Engineer: The target is an ASCH domain-containing protein from unclassified Candidatus Gracilibacteria.

Target sequence: MRTYLLNVQEPYKTFILNGEKTFEGRLNKGKFAEMKVGDFLKLENTREKFEIISKNIFANFSKMMENLGFEKVIPDAESIDDAVNNVYYKFYSPEDEKKFGVVAIEIKKI

Starting nanobody, numbered sequentially rather than by an antibody scheme: QVQLVESGGGLVQPGGSLRLSCAASGFTLSKYLASWVRQAPGEGFEWVSSIFKGRPRTDGDSAKGRFTTSRDDAKNTLYLQMSNLQPEDTGVYYCATYRRRSSGGFSESWGQGTQVTVSS

The predicted pose of the binder on its target:
Amino acid sequence: MRTYLLNVQEPYKTFILNGEKTFEGRLNKGKFAEMKVGDFLKLENTREKFEIISKNIFANFSKMMENLGFEKVIPDAESIDDAVNNVYYKFYSPEDEKKFGVVAIEIKKI
Amino acid sequence: QVQLVESGGGLVQPGGSLRLSCAASGFTLSKYLASWVRQAPGEGFEWVSSIFKGRPRTDGDSAKGRFTTSRDDAKNTLYLQMSNLQPEDTGVYYCATYRRRSSGGFSESWGQGTQVTVSS
């Protein structure tokens, strides 16, 4: 059972803190590929701690949000296409997305 | 010109109440996540509450059902109603918003803060 320190940019850090965002989507590599259900997340510069209650792997961010609903992943997005093109692709290349795939981590405040 | 101006702070006795206001200009406040954040003397920033799409959240540990966040869209103003104030609530209270840029990333806007002092 491990605790991972996670740096999340605003506004998504605040969306997590306020319960609007319950899924964190990342490339399926590094510590995100290693995380398991029952592990914990701690957001940098906060006192709050979260439990990982589900983990699912998808081919890409679009498929992830089709399955989960984009509002729980990127609450301020207007559509799946908006979230992919104007949020995820600002941080991740489509090439890396194809290479690694995407992991969705469902979190619950404890 | 984007501006956030906090007001309503002051000196209050323990158990007292205050209503803070954050007047926004230069943008439509209701389109974006808006938060109250505070800083106690010699401490870092602590998230207090937020509102997005008319859904307020007051989920900071110290809020514990004592603070209520609301927004008046006609006045483009964010509110924080504080009750049962305690000395540990003393600090500077800021409102902050985050607006997505078309080029990617976010614009972050903060007010100057309003001082809240809870002291007998």

Analyst: All structures here, and all verdicts on whether binding rises, falls or holds, are computed rather than measured.

Engineer: What do the nanobody mutations F52Y and F106G do?

Analyst: They give a large predicted loss. In the starting design, our reference, F52 in CDR2 rests against target F15, P75 and D76, and F106 in CDR3 against target P11 and Y12. The variant has no reliable placement. Glycine removes an entire ring, a plausible cost, but the added hydroxyl at 52 could also contribute.

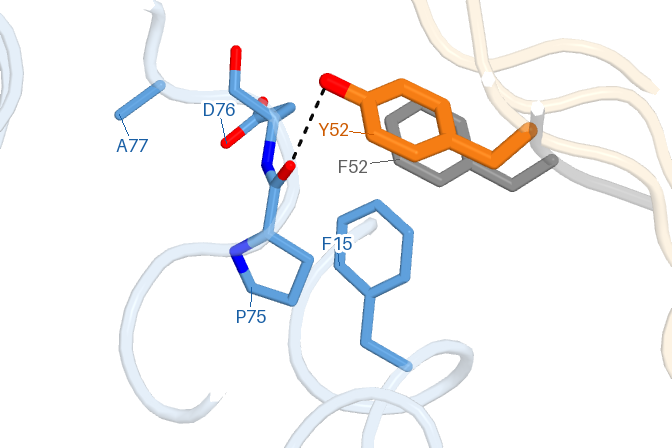
F52Y near target F15, P75, D76 and A77, with the old side chain gray, the new one orange and target residues blue. In every panel, a dashed line is a polar contact in that particular model; the text counts only contacts that most of the models share.

Engineer: How about L33F with R100I?

Analyst: A large predicted loss, with no dependable model of the complex. L33 in CDR1 fits against target P11, T14 and F15, where a ring may be too bulky. R100 in CDR3 forms salt bridges with target D76 and D82, which isoleucine cannot make.

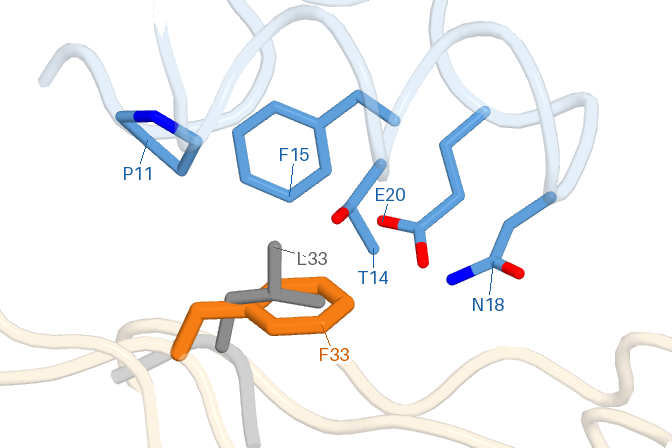
L33F beside target P11, T14, F15, N18 and E20.

Engineer: And F52Y paired with F106L?

Analyst: The predicted loss is large, and the binding mode is uncertain. Leucine keeps position 106 hydrophobic but lacks the flat face that lay against target P11 and Y12. Since F52Y is also present, I cannot separate the two effects.

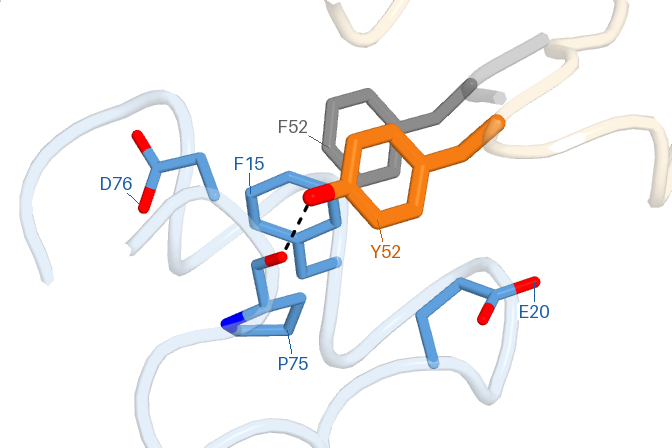
F52Y with target F15, E20, P75 and D76.

Engineer: What happens with S35N and F52M?

Analyst: That design shows a large predicted loss. S35 in CDR1 only grazes target T14, while methionine at 52 replaces a rigid ring with a flexible chain, perhaps a poorer partner for target F15 and P75. The new contacts cannot be read with confidence.

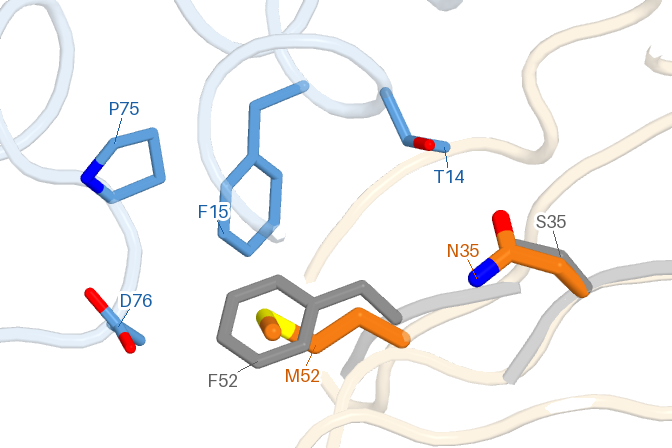
F52M and S35N laid onto the reference pose, near target T14, F15, P75 and D76.

Engineer: What about K53N and F106E?

Analyst: Together they bring a large predicted loss and no trustworthy pose. K53 in CDR2 has only a marginal contact with target P75. Glutamate at 106 is the likelier problem, placing a negative charge by target P11 and Y12, with acidic D76 nearby.

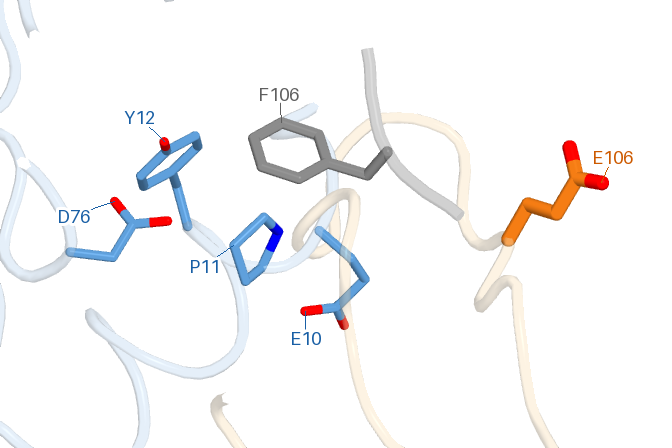
F106E overlaid on the reference pose, with target E10, P11, Y12 and D76.

Engineer: How do R55K and R100L fare?

Analyst: They produce a large predicted loss, leaving the docking unresolved. Lysine keeps the charge with which R55 in CDR2 pairs with target E20. Leucine at 100 gives up the salt bridges to target D76 and D82, which seems the more disruptive change.

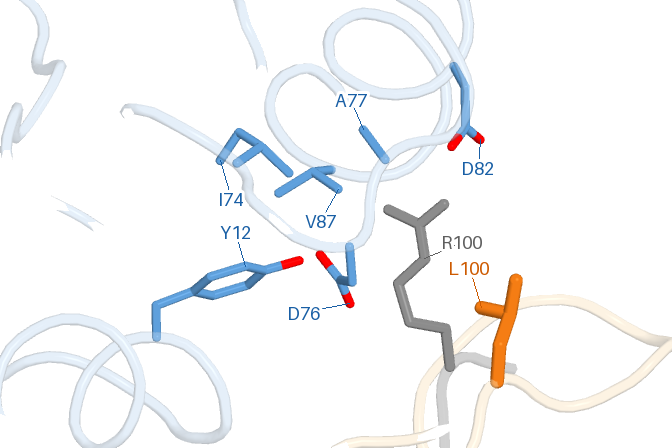
R100L superimposed on the reference pose, among target Y12, I74, D76, A77, D82 and V87.

Engineer: And R55H with F106Y?

Analyst: A predicted gain, so this becomes the reference. Y106 still lies against target P11 and Y12, now also touches D76, and hydrogen-bonds to Y12 and D76. H55 has a hydrogen bond to target E20 in place of the salt bridge. Elsewhere, the binder's R100 loses its salt bridge to target D76, and its D59 loses a backbone hydrogen bond to target K109 and nears the like-charged E48. The tyrosine hydroxyl probably outweighs these costs, though it is not isolated.

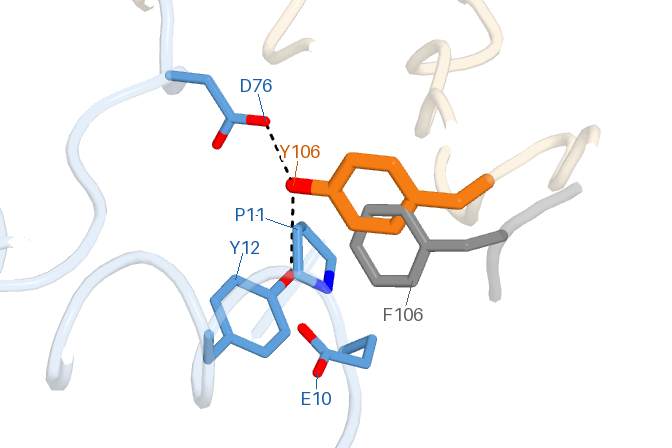
F106Y next to target E10, P11, Y12 and D76.

Engineer: From there, what do S50P and Y106F do?

Analyst: The result is a large predicted loss, without a credible pose. Both remove a hydroxyl: S50 in CDR2 hydrogen-bonds to target N18, and Y106 to target Y12 and D76. The starting design docks with phenylalanine at 106, so I suspect proline contributes, perhaps by distorting the backbone.

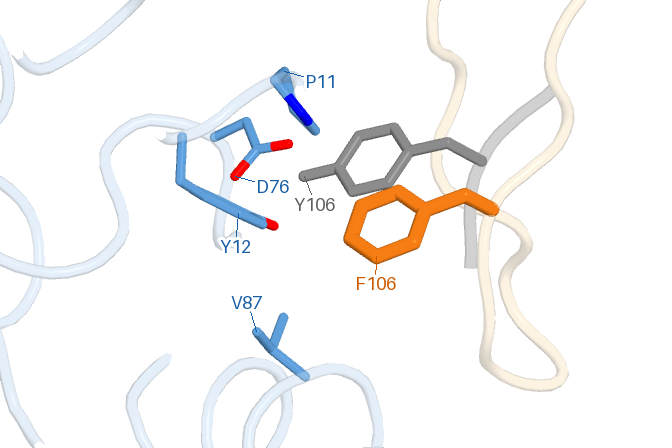
Y106F alongside target P11, Y12, D76 and V87.

Engineer: What of R57I and S102A?

Analyst: They amount to a predicted loss. R57 in CDR2 leans on target N18, hydrogen-bonds to its backbone and pairs with E20, whereas isoleucine holds no lasting contact. The binder's T58 takes over at N18, apparently without fully compensating. In CDR3, alanine at 102 drops serine's faint contact with target N86.

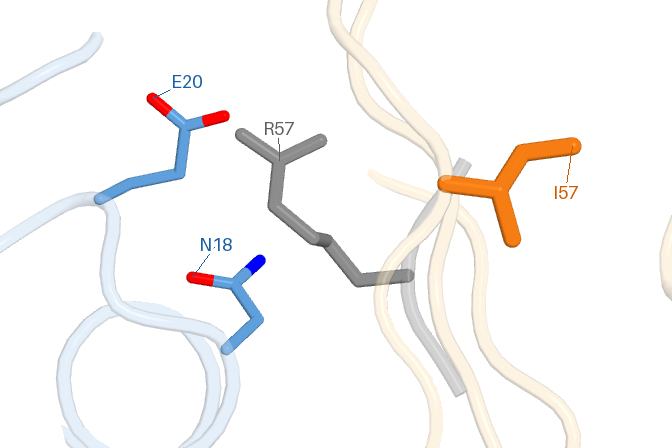
R57I near target N18 and E20.

Engineer: How does L33F do alongside Y98R?

Analyst: The pair gives a large predicted loss, and the nanobody cannot be placed reliably. Y98 in CDR3 covers target E10 and P11. Arginine might suit the glutamate, but it offers the proline no ring. Crowding by F33 near target P11, T14 and F15 is also possible.

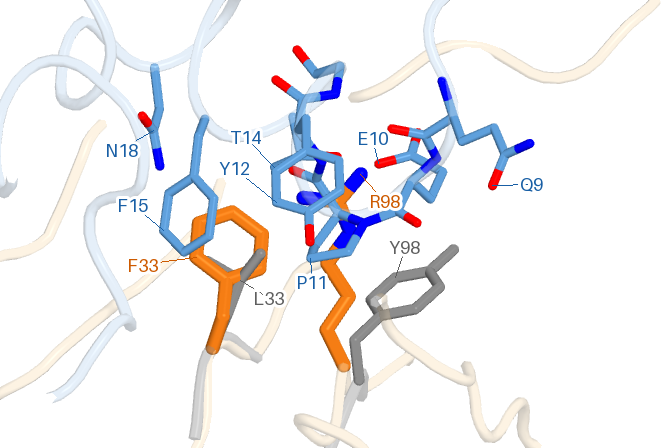
L33F and Y98R laid onto the reference pose, by target E10, P11, T14 and F15.

Engineer: And R100L with S102T?

Analyst: Here the predicted loss is large, with the arrangement left uncertain. R100 hydrogen-bonds to the backbone of target D76 and pairs with D82, and leucine can do neither. S102 merely brushes target N86. Every design so far with a hydrophobic replacement at 100 fares similarly, suggesting that this acidic patch favors a positive charge.

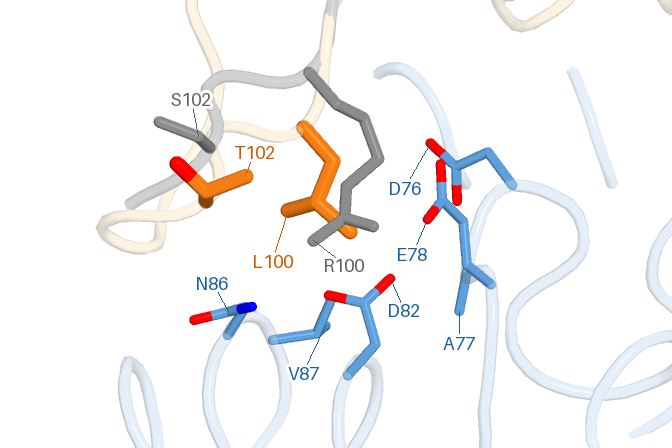
R100L and S102T with target D76, A77, E78, D82, N86 and V87.

Engineer: What comes of H55R and S102P?

Analyst: A predicted gain, and both mutations carry into the new reference. R55 restores the salt bridge to target E20. P102 still hardly meets target N86, though it may stiffen CDR3. The gain comes despite binder L33 slipping off target P11 and binder D59 losing a salt bridge to target K109. It also suggests that tyrosine, rather than histidine, drove the earlier gain.

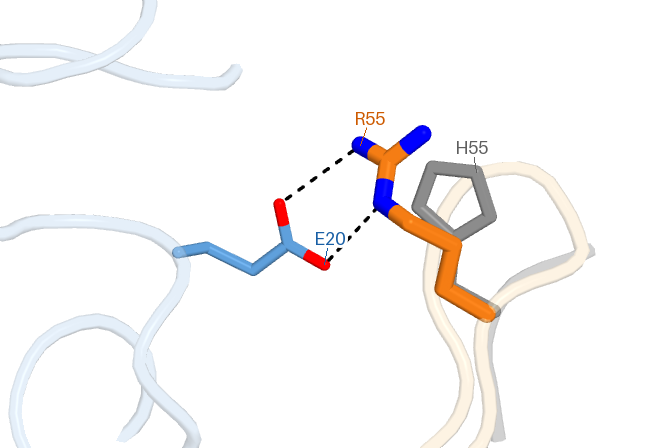
H55R beside target E20.

Engineer: What about Y98N and Y106I?

Analyst: This design suffers a large predicted loss. N98 still touches target E10 and P11, although with a smaller, more polar side chain. I106 keeps only target P11, giving up packing and hydrogen bonds with Y12 and D76. Binder R100 regains its salt bridge to target D76, but that appears insufficient.

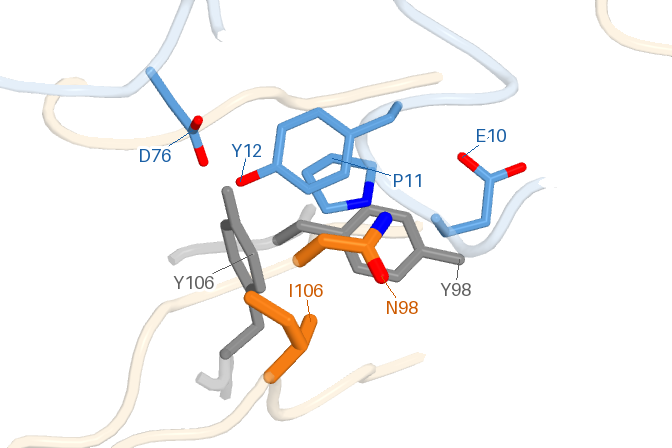
Y106I and Y98N near target E10, P11, Y12 and D76.

Engineer: And R100K with Y106V?

Analyst: They lead to a large predicted loss. K100 preserves the salt bridge to target D82 but no longer rests on D76, and V106 reaches only target P11. Both positions therefore let go of D76, while binder R57 loses its hydrogen bond to the target's N18 backbone. Keeping the charge at 100 does not rescue this pair.

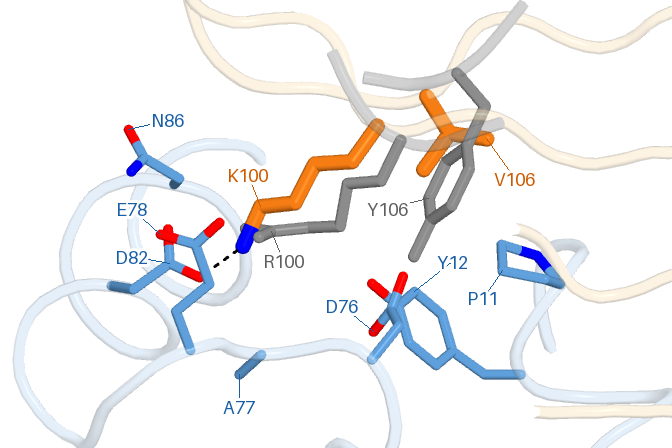
R100K and Y106V among target P11, Y12, D76, A77, E78, D82 and N86.

Engineer: How do S50T and Y106L compare with the reference?

Analyst: They register a large predicted loss. T50 retains the hydrogen bond to target N18, although the nanobody's framework W47 comes away from target T14. L106 only skims target E10 and P11. Losing tyrosine's ring and hydrogen bonds is the likelier cause.

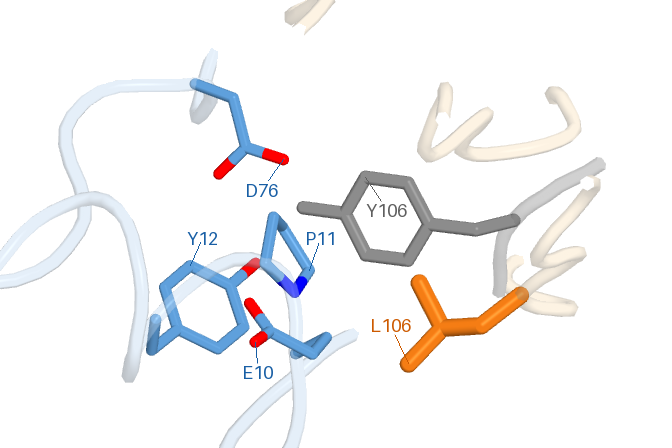
Y106L with target E10, P11, Y12 and D76.

Engineer: What about F52Y with Y106T?

Analyst: That is a predicted loss. Y52 stays against target F15, P75 and D76 and adds a hydrogen bond to the P75 backbone, though it leaves E20. Tyrosine can thus fit here in the model. T106 contacts only target P11, its hydroxyl presumably on too short a side chain to reach Y12 and D76.

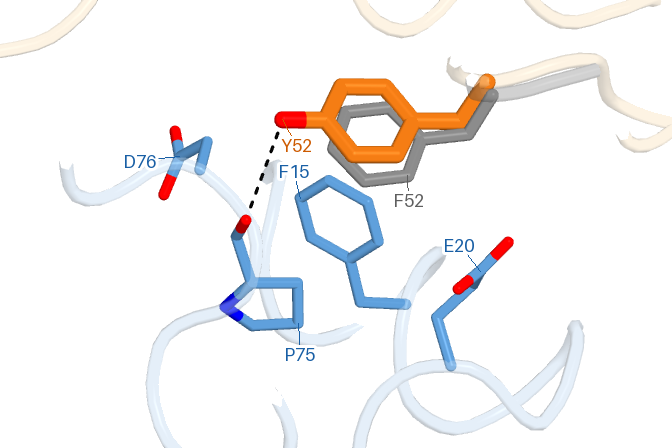
F52Y against target F15, E20, P75 and D76.

Engineer: And D59S with G105T?

Analyst: These yield a predicted gain and become the reference. S59 in CDR2, like the aspartate, only brushes target E48, and in CDR3, T105 grazes target K90 where glycine grazed N86. Such light contacts do not explain the result. Removing a negative charge near E48 or restricting the loop might help.

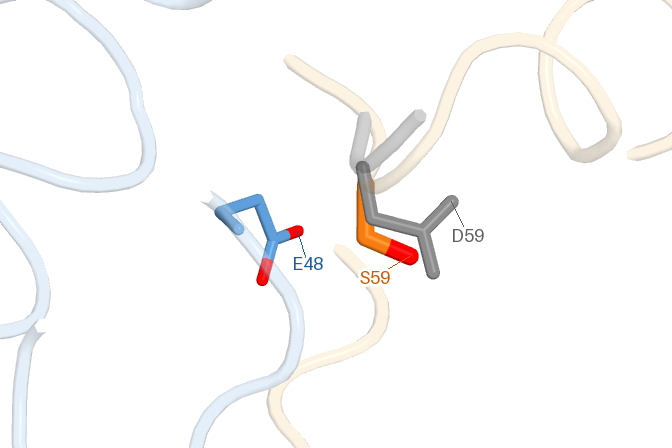
D59S near target E48.

Engineer: What do T105L and Y106I do?

Analyst: The outcome is a predicted loss. L105 has no persistent target contact, and I106 keeps target P11 but abandons Y12 and D76. Binder R100 trades its packing on target D76 for a hydrogen bond to that residue's backbone. The earlier design containing Y106I falls further behind its reference, so Y98N may have added to that loss.

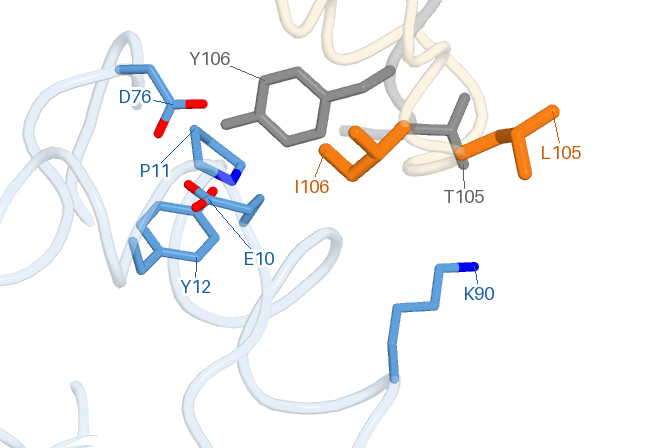
Y106I and T105L by target E10, P11, Y12, D76 and K90.

Engineer: Which design is best overall?

Analyst: The one carrying D59S, S102P, G105T and F106Y, with position 55 back to arginine. It shows a large predicted gain over the start and a confidently modelled interface.

Final sequence: QVQLVESGGGLVQPGGSLRLSCAASGFTLSKYLASWVRQAPGEGFEWVSSIFKGRPRTSGDSAKGRFTTSRDDAKNTLYLQMSNLQPEDTGVYYCATYRRRPSGTYSESWGQGTQVTVSS

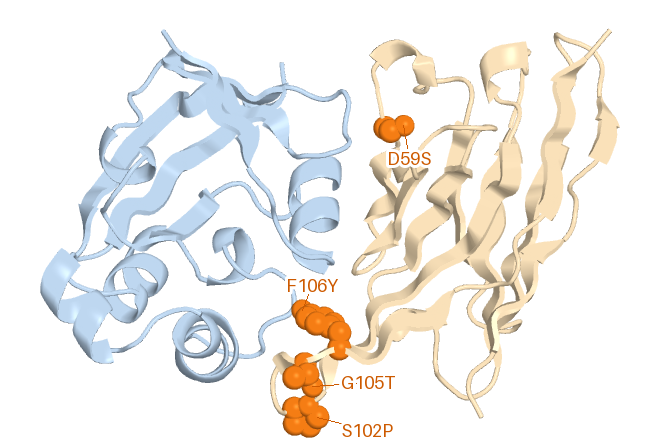
The whole final complex, with the target pale blue, the binder pale orange and side chains that differ from the start as orange spheres.

Engineer: What does this target want from a binder?

Analyst: The predictions most clearly favor tyrosine at binder position 106, with its ring against target P11 and Y12 and hydrogen bonds to Y12 and D76. They also favor arginine at binder 100 for target D76 and D82, at 55 for target E20, and at 57 for target N18.

Around these, the binder's L33, W47, F52 and Y98 cover the target surface formed by E10, P11, T14, F15, L17 and P75. Binder S50 offers a small hydroxyl side chain to target N18, and the backbone of binder S103 bonds to target K90. At the edges, the best design has serine at 59, proline at 102 and threonine at 105.

The predictions disfavor small, aliphatic or acidic residues at binder 106, hydrophobic replacements for the arginines at 57 and 100, and possibly extra bulk at 33 or proline at 50. Every design changes two positions, so each individual preference remains an inference.